Scientist: The target is a DUF1893 domain-containing protein from Thermoplasmata.

Target sequence: MFEGYRYMVVEEIIDELEQVKQYLDRHEVSIVAMKNGQIIGSENGKGLSSFLKLIDEHKGDLLDCIIGVRILGKAFGFLCRYVNAKAVYATKGTKKAISTLIVGGIQSQVSDIVEPVYVSTHDEICPYERLMDKINDPVEAYNMLCESFISAE

Starting minibinder: SAEEKAKELLKKFEELLEEFEKGESTSSSNFNKLHELFRELAALGQKEAIEEFKKKLLDFADKDDQ

All structures and binding outcomes here are computed, not measured.

What do K54H and L57F do in the binder's third helix?

Colleague: The modelled interface deteriorates sharply. Binder K54 lies against target V103, and L57 against S99 and I102, but this candidate has no reliable placement. Rings may fit poorly against that target helix, though neither substitution can be singled out.

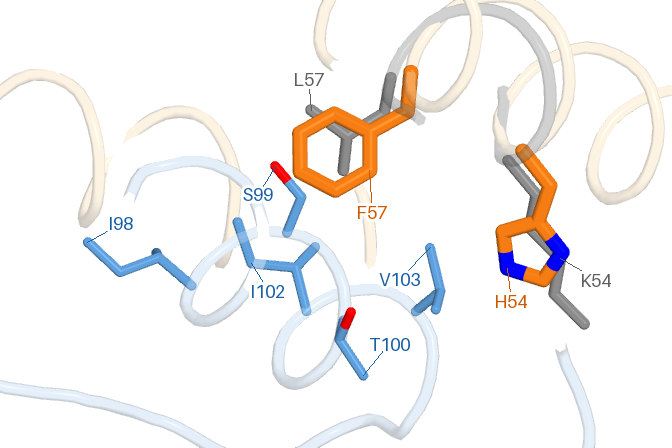
Binder K54H and L57F are overlaid on the earlier pose near target S99, I102 and V103, with old side chains gray, new ones orange and target residues blue. Here and below, any dashes link polar atoms that lie close in one sampled model; the discussion ignores those that don't recur across predictions.

Scientist: What about F38Q in the second helix, with D62P in the third?

Colleague: Predicted affinity is far lower, and the pose is again uncertain. Glutamine replaces a ring covering the target's hydrophobic I102 and V103. Proline removes the charged group paired with target K96 and may distort the helix. Either could be responsible.

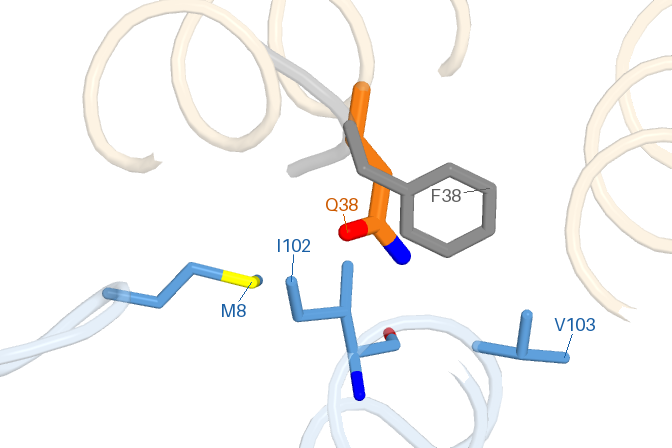
Binder position 38 is shown for F38Q, beside target I102 and V103.

Scientist: And F60Y with D62Q, both in the third helix?

Colleague: This candidate is predicted to bind better and becomes the parent sequence. Y60 rests against target K95, which phenylalanine only grazes. Q62 gives up the salt bridge to target K96 but also removes a negative charge near D133. Either the closer packing or reduced repulsion might help.

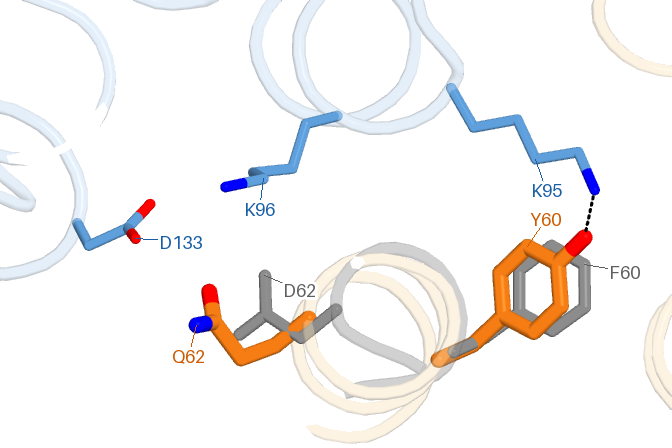
Binder F60Y and D62Q appear with target K95, K96 and D133.

Scientist: How do S28N, K54P and L57V fare together?

Colleague: They make predicted binding much worse, with no dependable pose. In the parent sequence, S28 in the second helix hydrogen bonds to the backbone of target V110. That bond may suffer, but proline and branched valine could also unsettle the third helix.

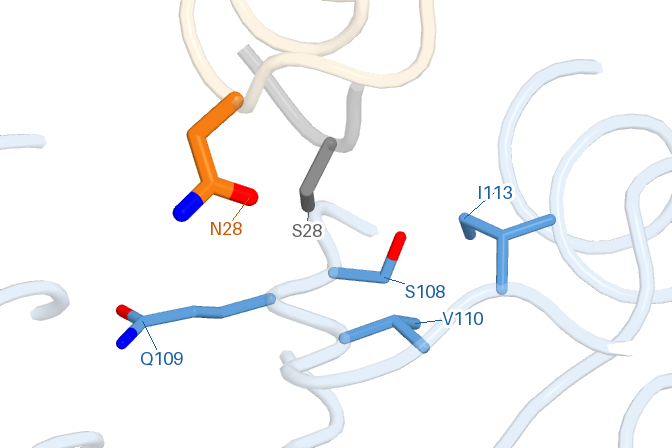
Binder S28N is drawn near target Q109 and V110.

Scientist: Suppose the substitutions are F31L, F38Y and L58I.

Colleague: The modelled interface deteriorates greatly. Binder F31 nestles among target K95, I98, I102 and I113, whereas leucine only brushes I98 and V110. Y38 retains its partners, but I58 leaves S99 and V103. The binder shifts, making some new contacts and losing S28's hydrogen bond. An underfilled hydrophobic patch is one plausible cause.

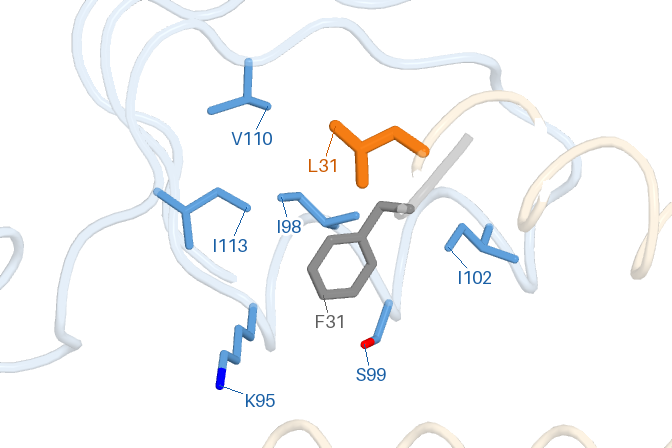
Binder F31L sits among target K95, I98, I102 and I113.

Scientist: What happens with S27M, in the loop before the second helix, and L34W within that helix?

Colleague: Predicted affinity falls a long way. M27 reaches target K95 and I113, while W34, like leucine, hardly meets I102. Meanwhile, binder S28 loses its hold on V110, and L58 on V103. The added bulk may disturb how the binder sits.

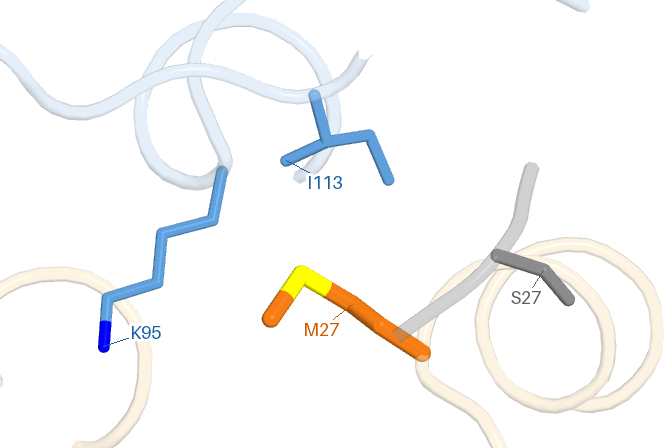
Binder S27M is shown with target K95 and I113.

Scientist: And T26P in that loop, with H35F in the second helix?

Colleague: The modelled interface improves, so both carry forward. P26 keeps threonine's contact with target K95 and may stiffen the loop. F35 keeps I106 and Q107 and adds I102 and G105, plausibly covering more nonpolar surface. Their contributions cannot be separated here.

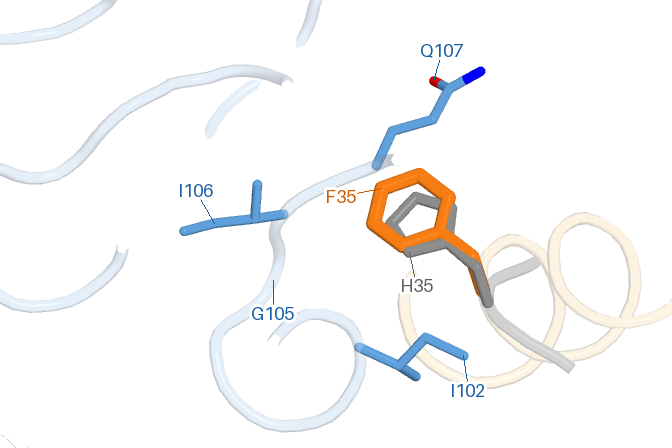
Binder H35F appears beside target I102, G105, I106 and Q107.

Scientist: What comes of S28R and F31R?

Colleague: That candidate is predicted to bind far worse. R28 meets target Q109 instead of V110. R31 takes over the backbone hydrogen bond to V110 and retains I98 and I113, but loses K95 and I102. A charged group probably suits this greasy patch less well than a ring.

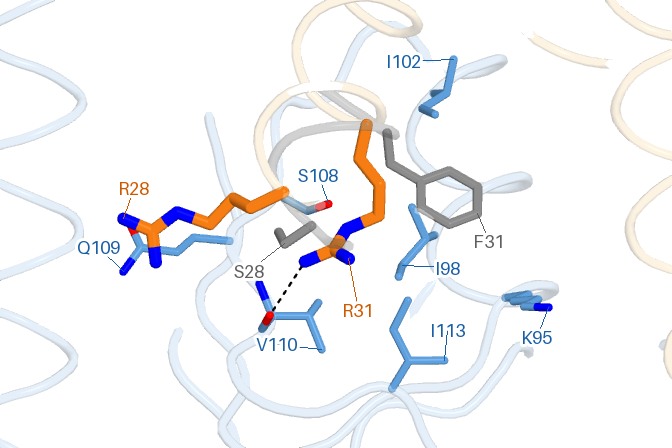
Binder S28R and F31R are drawn with target I98, I102, Q109, V110 and I113.

Scientist: How about S28D with F35Y?

Colleague: Predicted affinity is essentially unchanged, and the parent sequence stays. D28 preserves the hydrogen bond to target V110 and adds contact with Q109. Y35 loses I102 but still covers G105, I106 and Q107, so both positions largely keep their roles.

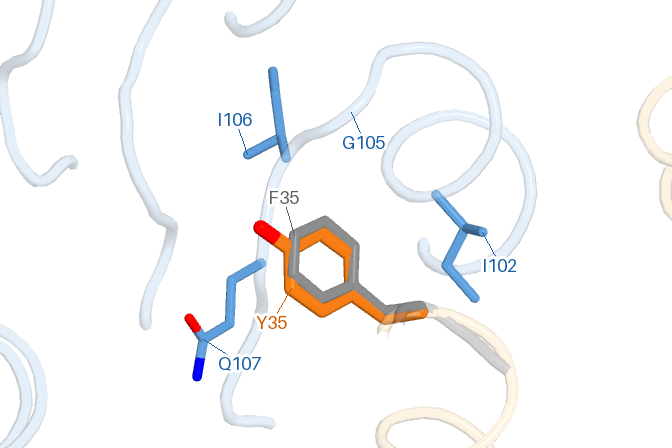
Binder F35Y lies near target G105, I106 and Q107.

Scientist: And E18A in the first helix, with S25K in the following loop?

Colleague: The modelled interface neither improves nor deteriorates appreciably. Position 18 has no lasting target contact either way. S25 skims target K95, while K25 lies against I113 and hydrogen bonds to its backbone. Perhaps that bond merely replaces one to water.

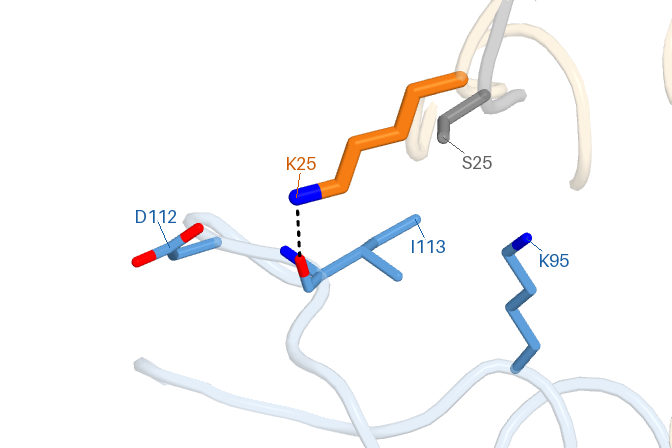
Binder S25K is shown near target K95 and I113.

Scientist: What do S28Q, R39M and E40K do in the second helix?

Colleague: Predicted binding stays about level, so none is kept. Q28 hydrogen bonds to the backbone of target S108 as well as V110. M39 meets Y7 and G105, where arginine only skirts R6 and V10, and position 40 remains uninvolved. Binder F31 loses I102, possibly offsetting the gains.

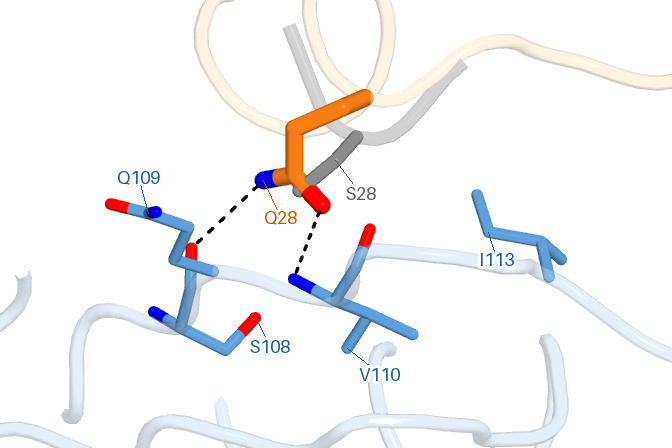
Binder S28Q appears with target S108, Q109 and V110.

Scientist: Take S28A with Q62W.

Colleague: Predicted affinity is lower. W62 improves on glutamine's faint contacts, leaning on target K74 and K96 and hydrogen bonding to the backbone of D133. But alanine has no polar group to bond with V110, and binder F31 slips off I102. Those losses seem to outweigh the additions.

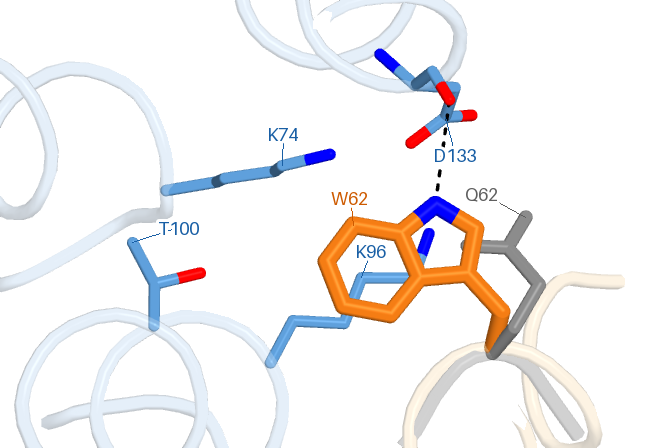
Binder Q62W is drawn beside target K74, K96 and D133.

Scientist: What about F35M, A42E and A61M?

Colleague: The modelled interface deteriorates severely. M35 keeps the ring's partners, and position 42 stays clear of the target. In the third helix, M61 trades target K96 for K95 and S99, while binder L58 loses S99, F38 loses I102 and S28 fits less closely against V110. Crowding at 61 could explain this.

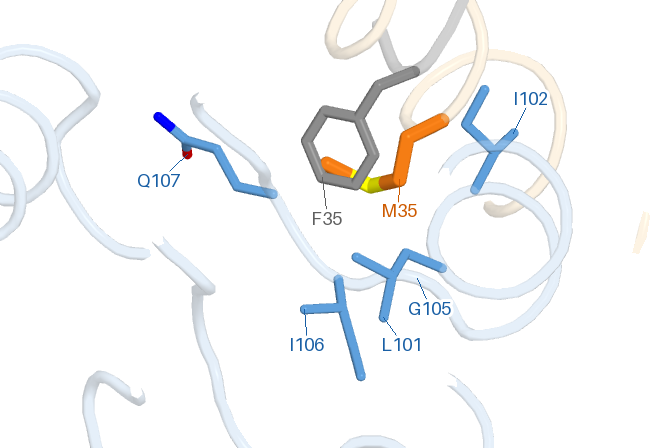
Binder F35M is shown with target I102, G105, I106 and Q107.

Scientist: And N32Y, R39I and A61E?

Colleague: This candidate is predicted to bind much worse. Y32 touches target Q107 but forfeits asparagine's hydrogen bond to the S108 backbone, and I39 meets G105. E61 keeps K96 and hydrogen bonds to S99, yet binder L58 loses S99 and V103. Both larger residues at 61 accompany lost L58 packing, suggesting limited room, though neither comes alone.

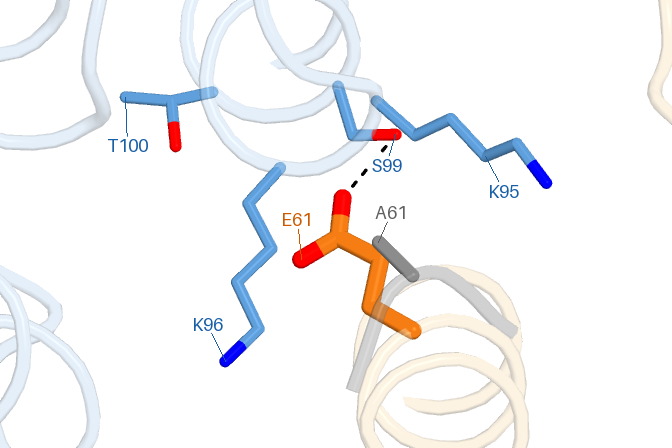
Binder A61E sits near target K96 and S99.

Scientist: How do F38L, R39Q and A42V compare with the parent sequence?

Colleague: There is little difference in predicted affinity. L38 holds target I102 but gives up V103, Q39 just brushes G105, and position 42 still makes no stable contact. Leucine seems to supply enough hydrophobic bulk at 38.

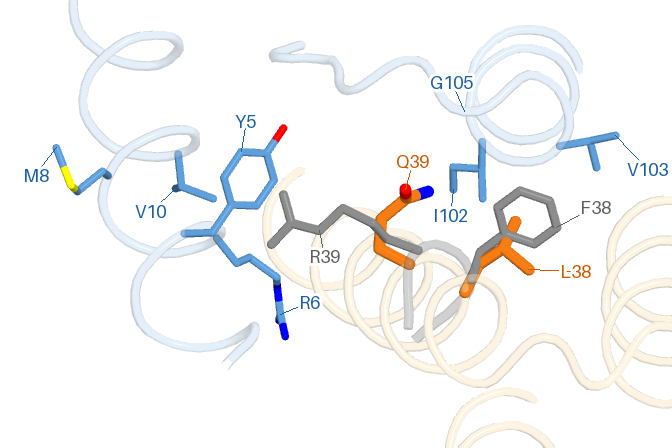
Binder F38L and R39Q appear with target I102, V103 and G105.

Scientist: What if F35Y comes with K63R?

Colleague: Predicted binding is about the same. Y35 again exchanges none of its loop and strand partners, target G105, I106 and Q107, but drops I102. Neither residue at 63 engages the target, which suggests that tyrosine itself is tolerated at 35.

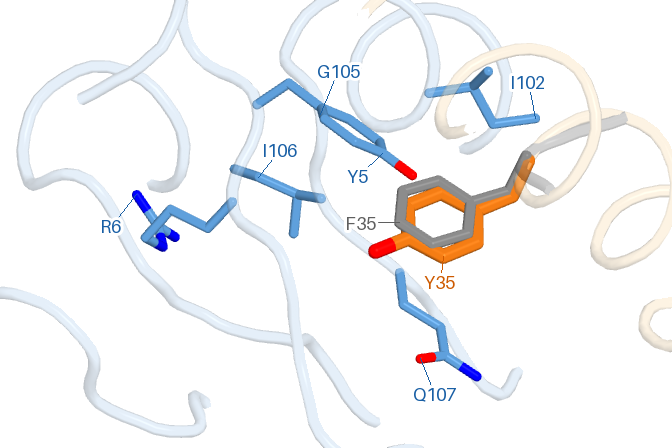
Binder F35Y is drawn with target I102, G105, I106 and Q107.

Scientist: And F38V with D64T, near the binder's C-terminus?

Colleague: The modelled interface deteriorates. V38 leaves target I102 and V103 for Y5, perhaps being too short to reach as leucine does. T64 still touches K95 but loses the salt bridge, along with a like-charge pairing with E115. Binder F53 gains I102 while L58 loses S99. Either substitution could account for the decline.

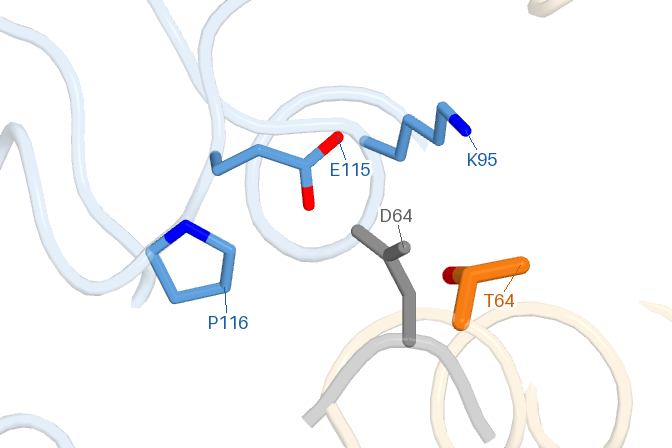
Binder D64T is shown near target K95 and E115.

Scientist: What do S27T, L37I and R39M give?

Colleague: Higher predicted affinity, making this the new parent sequence. T27, like serine, only grazes target I113, and position 37 stays off the interface. M39 settles against G105 and removes a positive charge near R6. Binder F53 gains I102, while D64 packs less against K95. R39M also appears in an earlier neutral candidate, so it cannot simply take the credit.

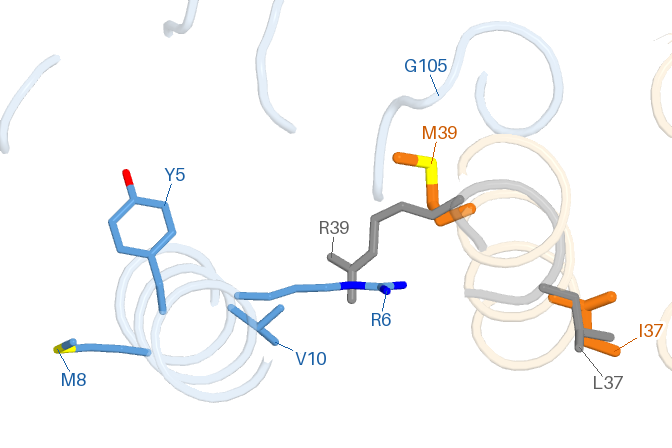
Binder L37I and R39M appear near target R6, V10 and G105.

Scientist: What about F35H and Q62D, which restore the starting residues?

Colleague: Predicted affinity hardly moves, and the parent sequence stands. H35 keeps target I106 and Q107 but loses I102 and G105. D62 restores the K96 salt bridge, and binder D64 sits closer to K95. These effects may cancel, or the earlier gains may owe more to F60Y and T26P.

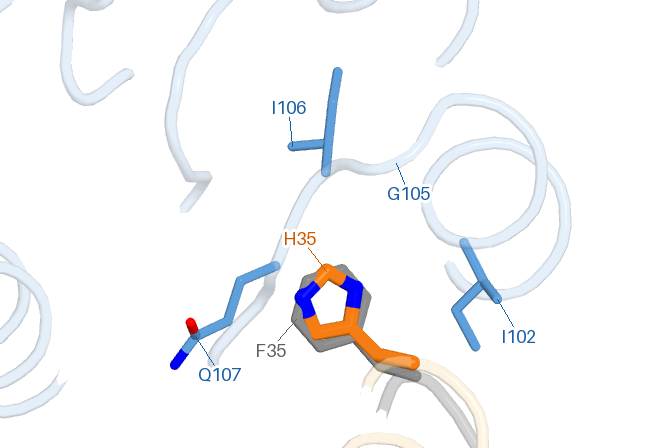
Binder F35H is drawn beside target I102, G105, I106 and Q107.

Scientist: Which design comes out best overall?

Colleague: The one carrying T26P, S27T, H35F, L37I, R39M, F60Y and D62Q. It is predicted to bind far better than the start, with a confidently modelled interface.

Final sequence: SAEEKAKELLKKFEELLEEFEKGESPTSSNFNKLFEIFMELAALGQKEAIEEFKKKLLDYAQKDDQ

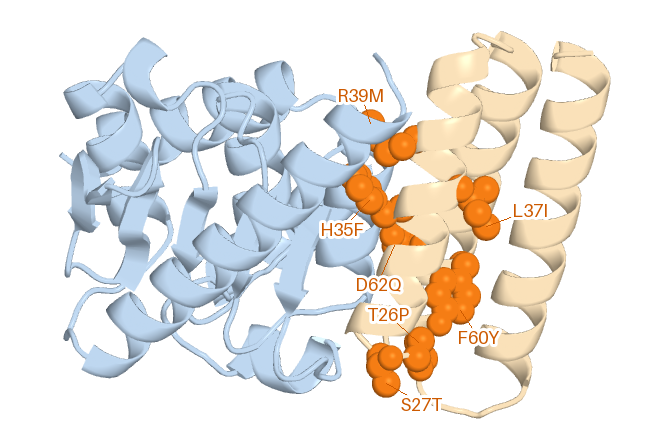
The final complex shows the target in pale blue, the binder in pale orange and side chains differing from the start as orange spheres.

Scientist: So what does this target want from a binder?

Colleague: The predictions favor hydrophobic cover over the target helix bearing I98, I102 and V103. That means phenylalanine at binder position 31, phenylalanine or leucine at 38, and leucines at 57 and 58, supported by F53 and the nonpolar stem of K54. A ring at 35, whether phenylalanine, tyrosine or histidine, suits target I106 and Q107, with binder M39 beside G105.

Along the target strand, they favor a polar residue at binder 28 that bonds to the V110 backbone, as serine, aspartate and glutamine do, and N32 bonding to S108. Binder P26 and Y60 flank target K95, with a small alanine at 61 beside K96.

Since the substitutions come in groups, the cautions are inferences. The predictions argue against a smaller or charged residue at 31, valine or glutamine at 38, extra bulk at 61 or at 27 and 34 together, and proline in the third helix. New contacts tend not to help when they displace existing packing and backbone hydrogen bonds.